The target is the phage gp6-like head-tail connector protein from the Bacillus subtilis group.

Target sequence: MAVEDRLRTRLEGVDGVTADDIAAWTAEAEDESGLKEGEDDTALLYMALAVAYETLATRAAQYFVYKDGDEMVDKSRLYNNYMRLALNARRNYRKTLRARRGAGQSHAGRADLR

Starting minibinder: DSHPSSSSEESKERIKKFIEEMAKQIMIQLSELIAKLEEAIASGGDFDEDEFEDLVELIKMKIRILKKLAKELKS

Here is the predicted structure of the unmutated complex.
């Protein structure tokens, strides 16, 4: 299953996400990570999620703060949740790369890649 | 069109206040990061690199968002 399709599935049901968004975020993740599909699809997916959630947080900040001054704290919870999800994706991206570096360096067993 | 949007001047004031509040939060988070580093150094270098990197990434993301919002004020 392609990384773009996995991103689409993960973001199914999120309002305001288009197919063009999914494609652009996947391409941006390839550019920022330097990874190509097939090299480390788990890490690439985490970078794509990070890019997507940061964009969604930005959109939340632009719209909800404008409309509801007294409710800014409640709408800021959506912004904060997207920021937290983006950070979690970036943490998982680093952990995935760290685990791959350790595994590839210490033990050259190809059987681990089954 | 039919949205009960306030005037563009009121909207820019809300963006400005949001930017100021985020900048204050960034300053607080930087101070907390420095304090955690000072405590780690004092305790012999036991340092949570993942927690530190998470805070750095959070600050970077907030700065990127501030830049986008600041562009809206220029219009």
């Amino acid at each position: 299953m392609a990384v773009e399709d996995r991103l689409r599935t993960r973001l199914e049901g999120v309002d305001g996400v288009t197919a063009d968004d999914i494609a652009a975020w996947t391409a941006e993740a390839e550019d920022e990570s330097g990874l190509k599909e097939g090299e480390d699809d788990t890490a690439l997916l985490y970078m794509a999620l990070a890019v997507a959630y940061e964009t969604l947080a930005t959109r939340a900040a632009q719209y909800f703060v404008y409309k509801d001054g007294d409710e800014m704290v409640d709408k800021s919870r959506l912004y904060n949740n997207y920021m937290r999800l983006a950070l979690n994706a970036r943490r998982n991206y680093r952990k995935t790369l760290r685990a791959r570096r350790g595994a590839g360096q210490s033990h050259a067993g190809r059987a681990d890649l089954r | 069109d039919s949205h009960p949007s306030s005037s563009s001047e009121e909207s820019k004031e809300r963006i400005k206040k949001f930017i100021e509040e985020m900048a204050k939060q960034i300053m607080i988070q930087l101070s907390e990061l420095i304090a955690k580093l000072e405590e780690a150094i004092a305790s012999g270098g036991d340092f949570d690199e993942d927690e530190f990197e998470d805070l750095v990434e959070l600050i970077k993301m907030k700065i990127r968002i501030l830049k986008k919002l600041a562009k809206e004020l220029k219009s």

Nothing here is measured; every structure and outcome is a computed prediction.

Is the version with F18R and L58I a better binder than the starting design? No, they are predicted to be on par. Binder Phe18 rests on target Ala61, whereas Arg18 lies against target Phe64 and Val65, perhaps trading one contact for others. Leucine and isoleucine at binder position 58 both meet target Leu87. Only steps that improve on the parent sequence are carried forward, so it stays unchanged.

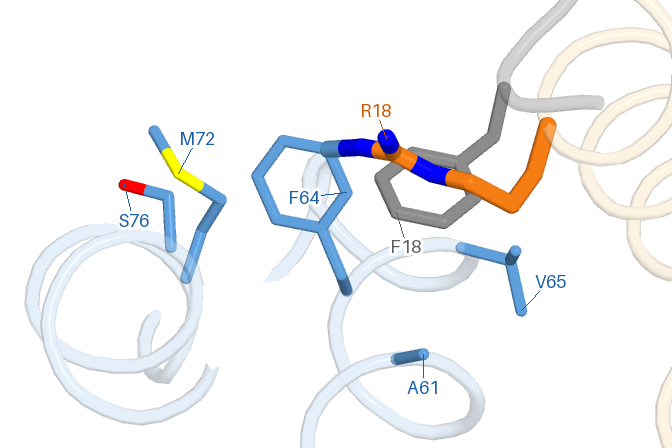
F18R, with the old side chain gray, the new one orange, and target residues including Ala61, Phe64 and Val65 blue. Each close-up shows one of several predicted models, with close polar atoms joined by dashes; some don't hold up in repeat predictions, and the text doesn't count them.

Would L58A compromise the binder's hold on the target? Unlikely; the predicted hold stays about the same. Alanine still reaches target Leu87, suggesting that this position needs little bulk.

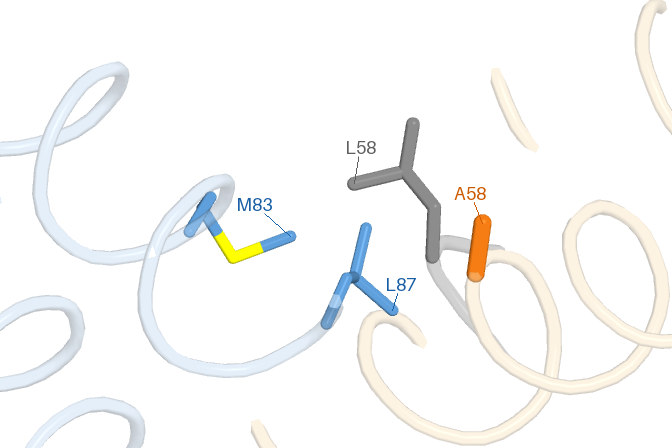
L58A beside target Met83 and Leu87.

Does K68M damage the interface? Yes, predicted binding suffers greatly. Binder Lys68 only grazes target Thr58, while methionine presses against target Thr58, Ala61 and Gln62. The pose shifts, however, separating binder Phe18 from target Ala61 and binder Ile65 from target Met83. Like charges also approach: binder Glu57 nears target Glu54, and binder Lys60 nears target Arg90. These costs probably outweigh the added packing.

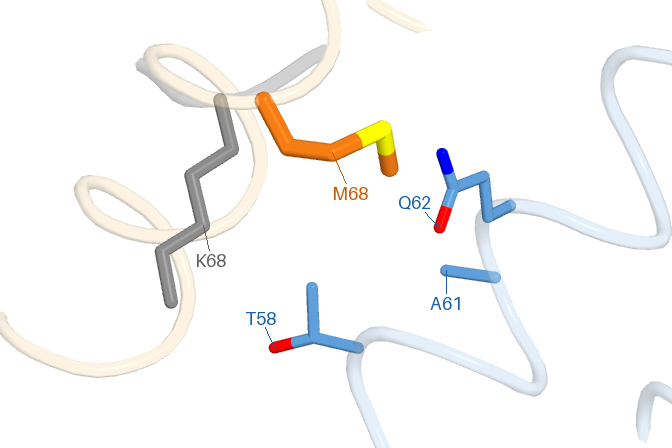
K68M with target Thr58, Ala61 and Gln62.

Do K68D and E72F together make a better binder? No, a far poorer one is predicted. In the parent sequence, Lys68 brushes target Thr58 and Glu72 hydrogen-bonds to target Gln62. The variant cannot be placed reliably, so neither the charge reversal nor the removal of a polar group can be singled out.

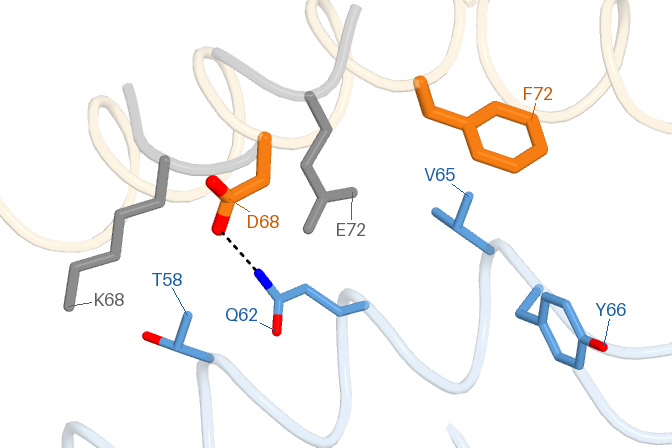
K68D and E72F near target Thr58, Gln62, Val65 and Tyr66.

Would E21G loosen the hold? Unlikely; it is predicted to tighten, and the replacement joins the parent sequence. Neither glutamate nor glycine at this site in the binder's first helix touches the target consistently, so the contacts do not explain the gain.

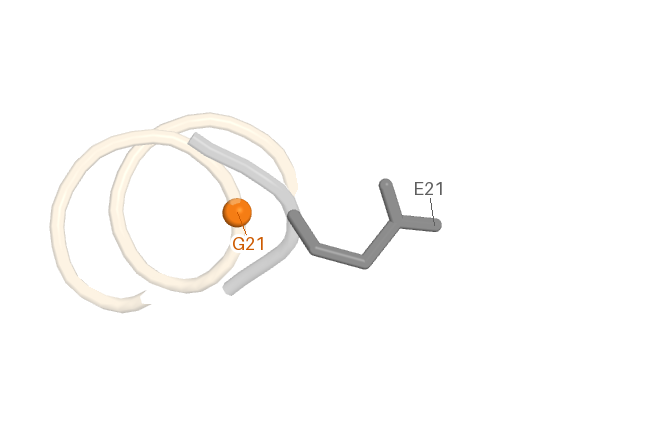
E21G, with no target residue close enough to draw.

Can you tell whether E57V harms the interface? Yes, binding is expected to suffer severely. Glu57, in the binder's second helix, lies against target Arg90 and forms a salt bridge with it. Valine cannot pair with that charge, which may be why no dependable pose emerges.

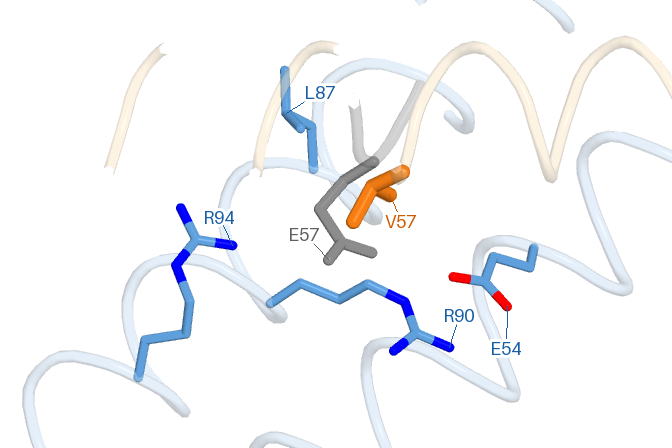
E57V among target Glu54, Leu87, Arg90 and Arg94.

Is the version with F18L and R64N better than the parent sequence? No, it is predicted to bind much more poorly. Binder Phe18 now nestles among target Ala61, Phe64 and Tyr79, of which leucine retains only Ala61. Binder Arg64 forms a salt bridge with target Glu54, which the shorter, neutral asparagine scarcely reaches. Either loss could matter, and this step does not separate them.

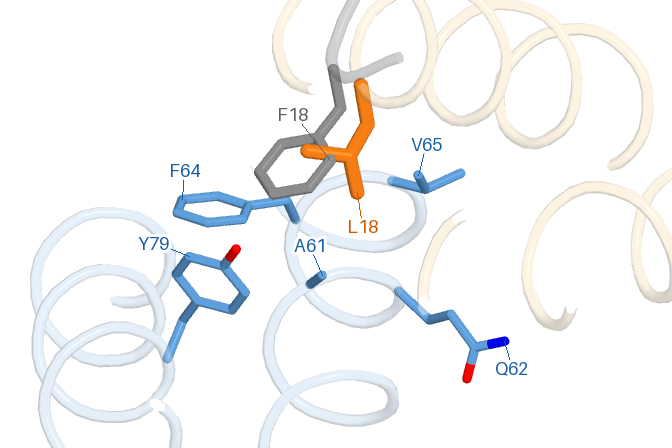
F18L with target Ala61, Phe64, Tyr79 and their neighbors.

Would F18M weaken the binder's grip? Yes, a weaker grip is predicted. Methionine leaves the ring's site at target Ala61, Phe64 and Tyr79 for Val65 and Tyr66. The pose shifts, and binder Ile15 loses target Val65. The ring may help seat this parent, although the earlier tie involving arginine argues against a strict need for it.

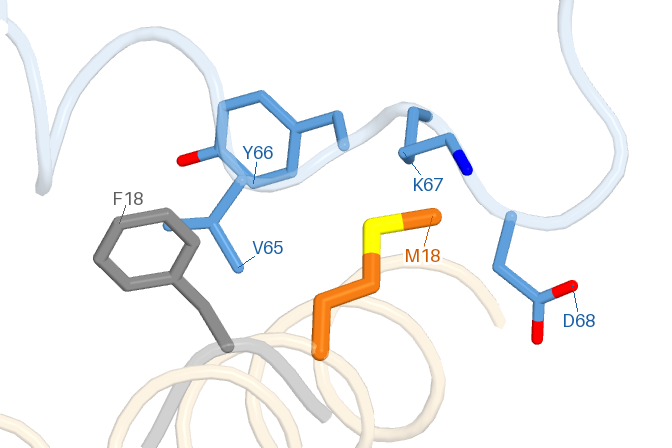
F18M near target Val65 and Tyr66, with the old binder laid onto the new pose.

Does M61Q hurt the interface? Yes, computed binding falls sharply. Binder Met61 fits against target Glu54, Met83, Ala86 and Leu87. Glutamine keeps all but Ala86 and adds a hydrogen bond to the backbone of target Met83, while binder Glu53 gains a salt bridge to target Arg98. Those gains apparently cannot repay the cost of putting a polar amide on a largely hydrophobic patch.

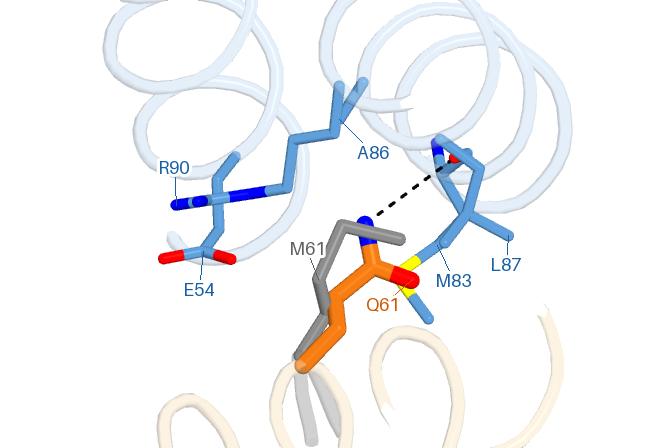
M61Q against target Glu54, Met83, Ala86 and Leu87.

Do M61A and E72D improve on the parent sequence? No, they give a poorer predicted binder. Alanine merely skims target Glu54 and Met83, giving up methionine's packing, and binder Lys62 also loses target Met83. Binder Asp72 lacks glutamate's hydrogen bond to target Gln62. Both side chains may be too short, but their separate effects are unknown.

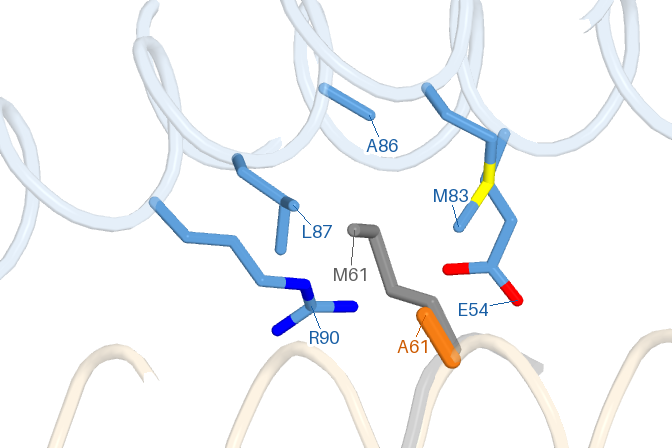
M61A facing target Glu54, Met83, Ala86 and Leu87.

Would D54W compromise the hold? Yes, and badly, according to the prediction. Binder Asp54 forms salt bridges with target Arg91 and Arg94. With tryptophan, the binder's placement becomes uncertain, plausibly because a bulky neutral ring cannot replace an acid between positive charges.

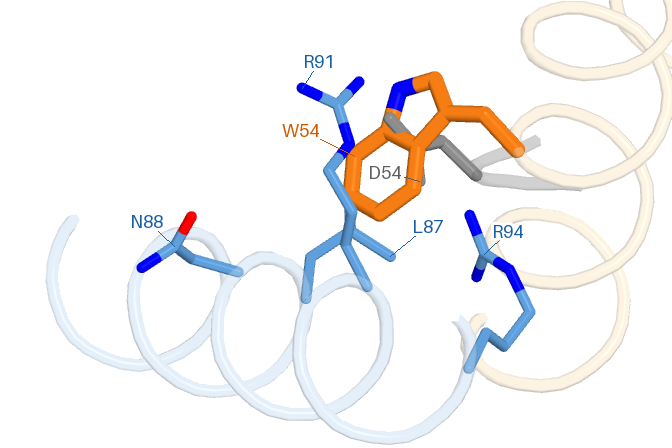
D54W near target Leu87, Arg91 and Arg94, with the variant laid onto the earlier design's pose.

Do E57D and K62H damage the interface? No, predicted binding benefits greatly, and both enter the parent sequence. Binder Asp57 still lies against target Arg90, but its salt bridge moves from that residue to Arg94. Binder His62 meets target Met83, as lysine did. In the shifted pose, binder Phe18 exchanges target Tyr79 for Met72 and Lys75, binder Ile19 gains target Gln62, and binder Ile15 leaves target Val65. This reseating may explain the gain, though neither replacement can be credited alone.

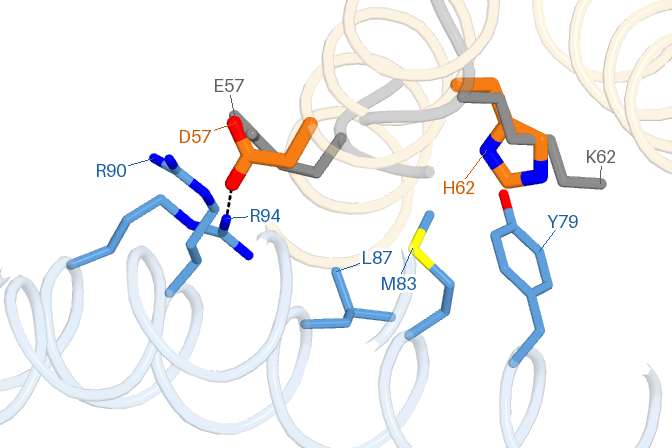
E57D and K62H with target Tyr79, Met83, Leu87, Arg90 and Arg94.

Is the K68R version better than this new parent sequence? No, it is predicted to be far poorer. Arginine keeps lysine's contact with target Thr58 and adds a salt bridge to target Glu28. Yet the binder moves, its Phe18 losing target Met72 and Lys75 and its Ile19 losing target Gln62. The new charge pair may draw it out of a more favorable seat.

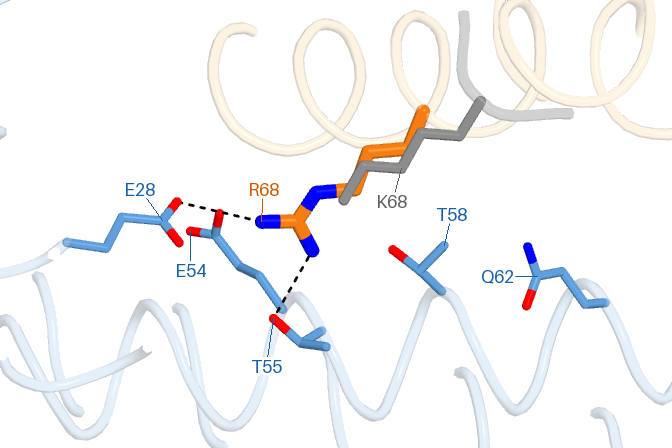
K68R near target Glu28, Thr58 and Gln62.

Would Q25H with D57Y loosen the hold? Yes, the modelled hold weakens. Binder Gln25 hydrogen-bonds to target Ser76; histidine rests on that serine and bonds to target Asn80, which binder Gln29 releases. Binder Tyr57 spreads over target Glu54, Ala86, Leu87 and Arg90 and hydrogen-bonds to that glutamate. However, aspartate's salt bridge to target Arg94 disappears and binder Met61 loses target Leu87, probably outweighing the additions.

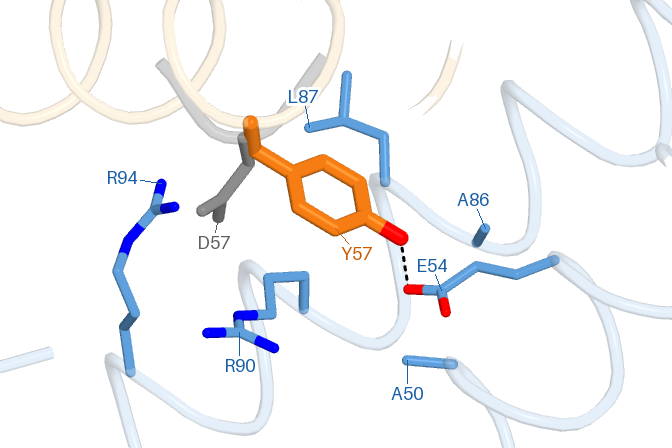
D57Y among target Ala50, Glu54, Ala86, Leu87, Arg90 and Arg94.

Does D57Y alone harm the interface? Yes, predicted binding suffers heavily. Tyrosine makes the same contacts, again at the expense of the bridge to target Arg94 and binder Met61's contact with target Leu87. Together with the valine result, this suggests that the position needs an acid. Q25H appears to soften the loss in the previous step.

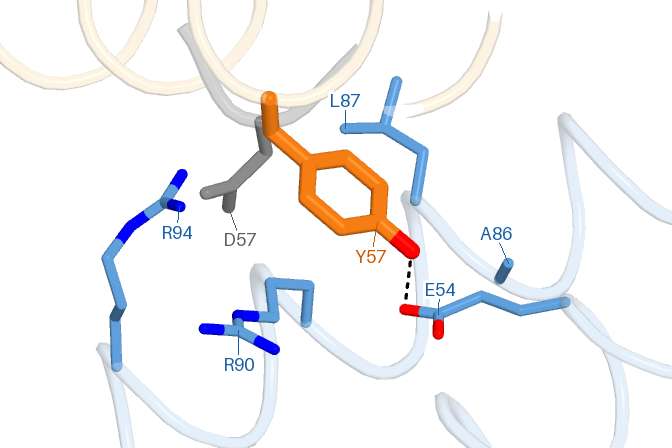
D57Y beside target Glu54, Leu87, Arg90 and Arg94.

Does pairing E39A with D57Y give a better binder than the parent sequence? No, a much poorer one is expected. Binder position 39 has no lasting target contact before or after. Tyrosine again trades the bridge to target Arg94 for broader packing, and binder Phe18 also loses target Ala61. D57Y by itself produces a similarly large loss.

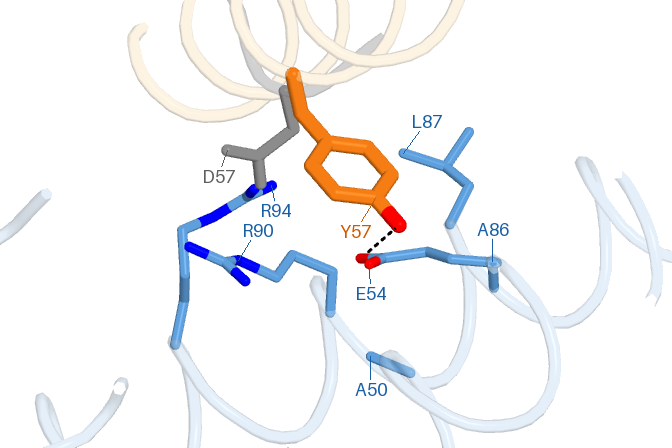
D57Y with target Ala50, Glu54, Arg90, Arg94 and their neighbors.

Would I65D compromise the binder's grip? Yes, the predicted loss is large. Binder Ile65 sits among target Glu54, Thr58, Tyr79 and Met83, whereas the aspartate variant finds no reliable pose. A likely reason is that it removes hydrophobic packing and brings a negative charge toward the target's glutamate.

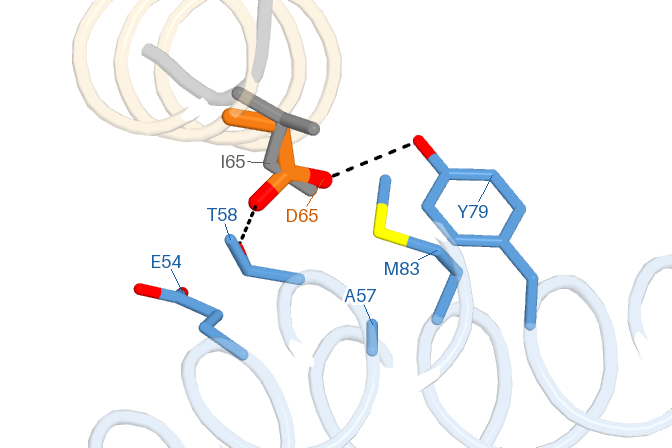
I65D among target Glu54, Thr58, Tyr79 and Met83.

The best design overall carries E21G, E57D and K62H. Its interface is modelled with confidence, and it is predicted to bind far better than the start.

Final sequence: DSHPSSSSEESKERIKKFIEGMAKQIMIQLSELIAKLEEAIASGGDFDEDEFEDLVDLIKMHIRILKKLAKELKS

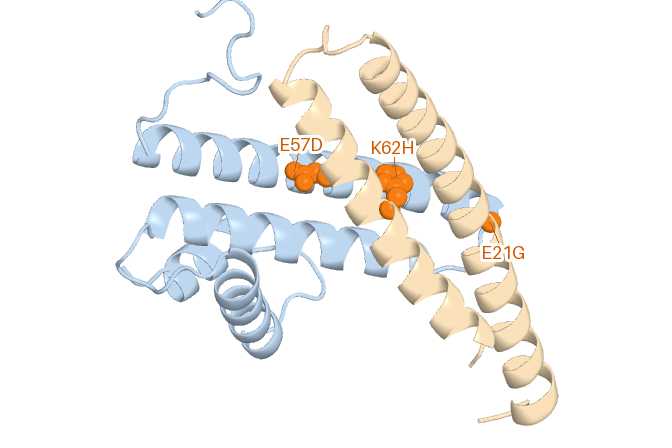
The final complex, with the target pale blue, the binder pale orange and side chains that differ from the start as orange spheres.

The predictions favor a binder whose second helix sets hydrophobic Met61 and Ile65 against the target surface around Met83, and acids at positions 54 and 57 against target Arg90, Arg91 and Arg94. Binder Asp57 together with His62 fares best. They also favor keeping binder Lys68 beside target Thr58. Binder Arg64 and Glu72 look worth retaining, though each is only replaced alongside another residue. On the binder's first helix, Phe18 covers the target patch around Ala61 and Phe64, and Gly21 helps for reasons the contacts leave open.

Binder position 58 tolerates a smaller hydrophobic side chain. The predictions disfavor removing the acids at 54 and 57, putting polar groups at 61 or 65, and adding local contacts that cost packing elsewhere.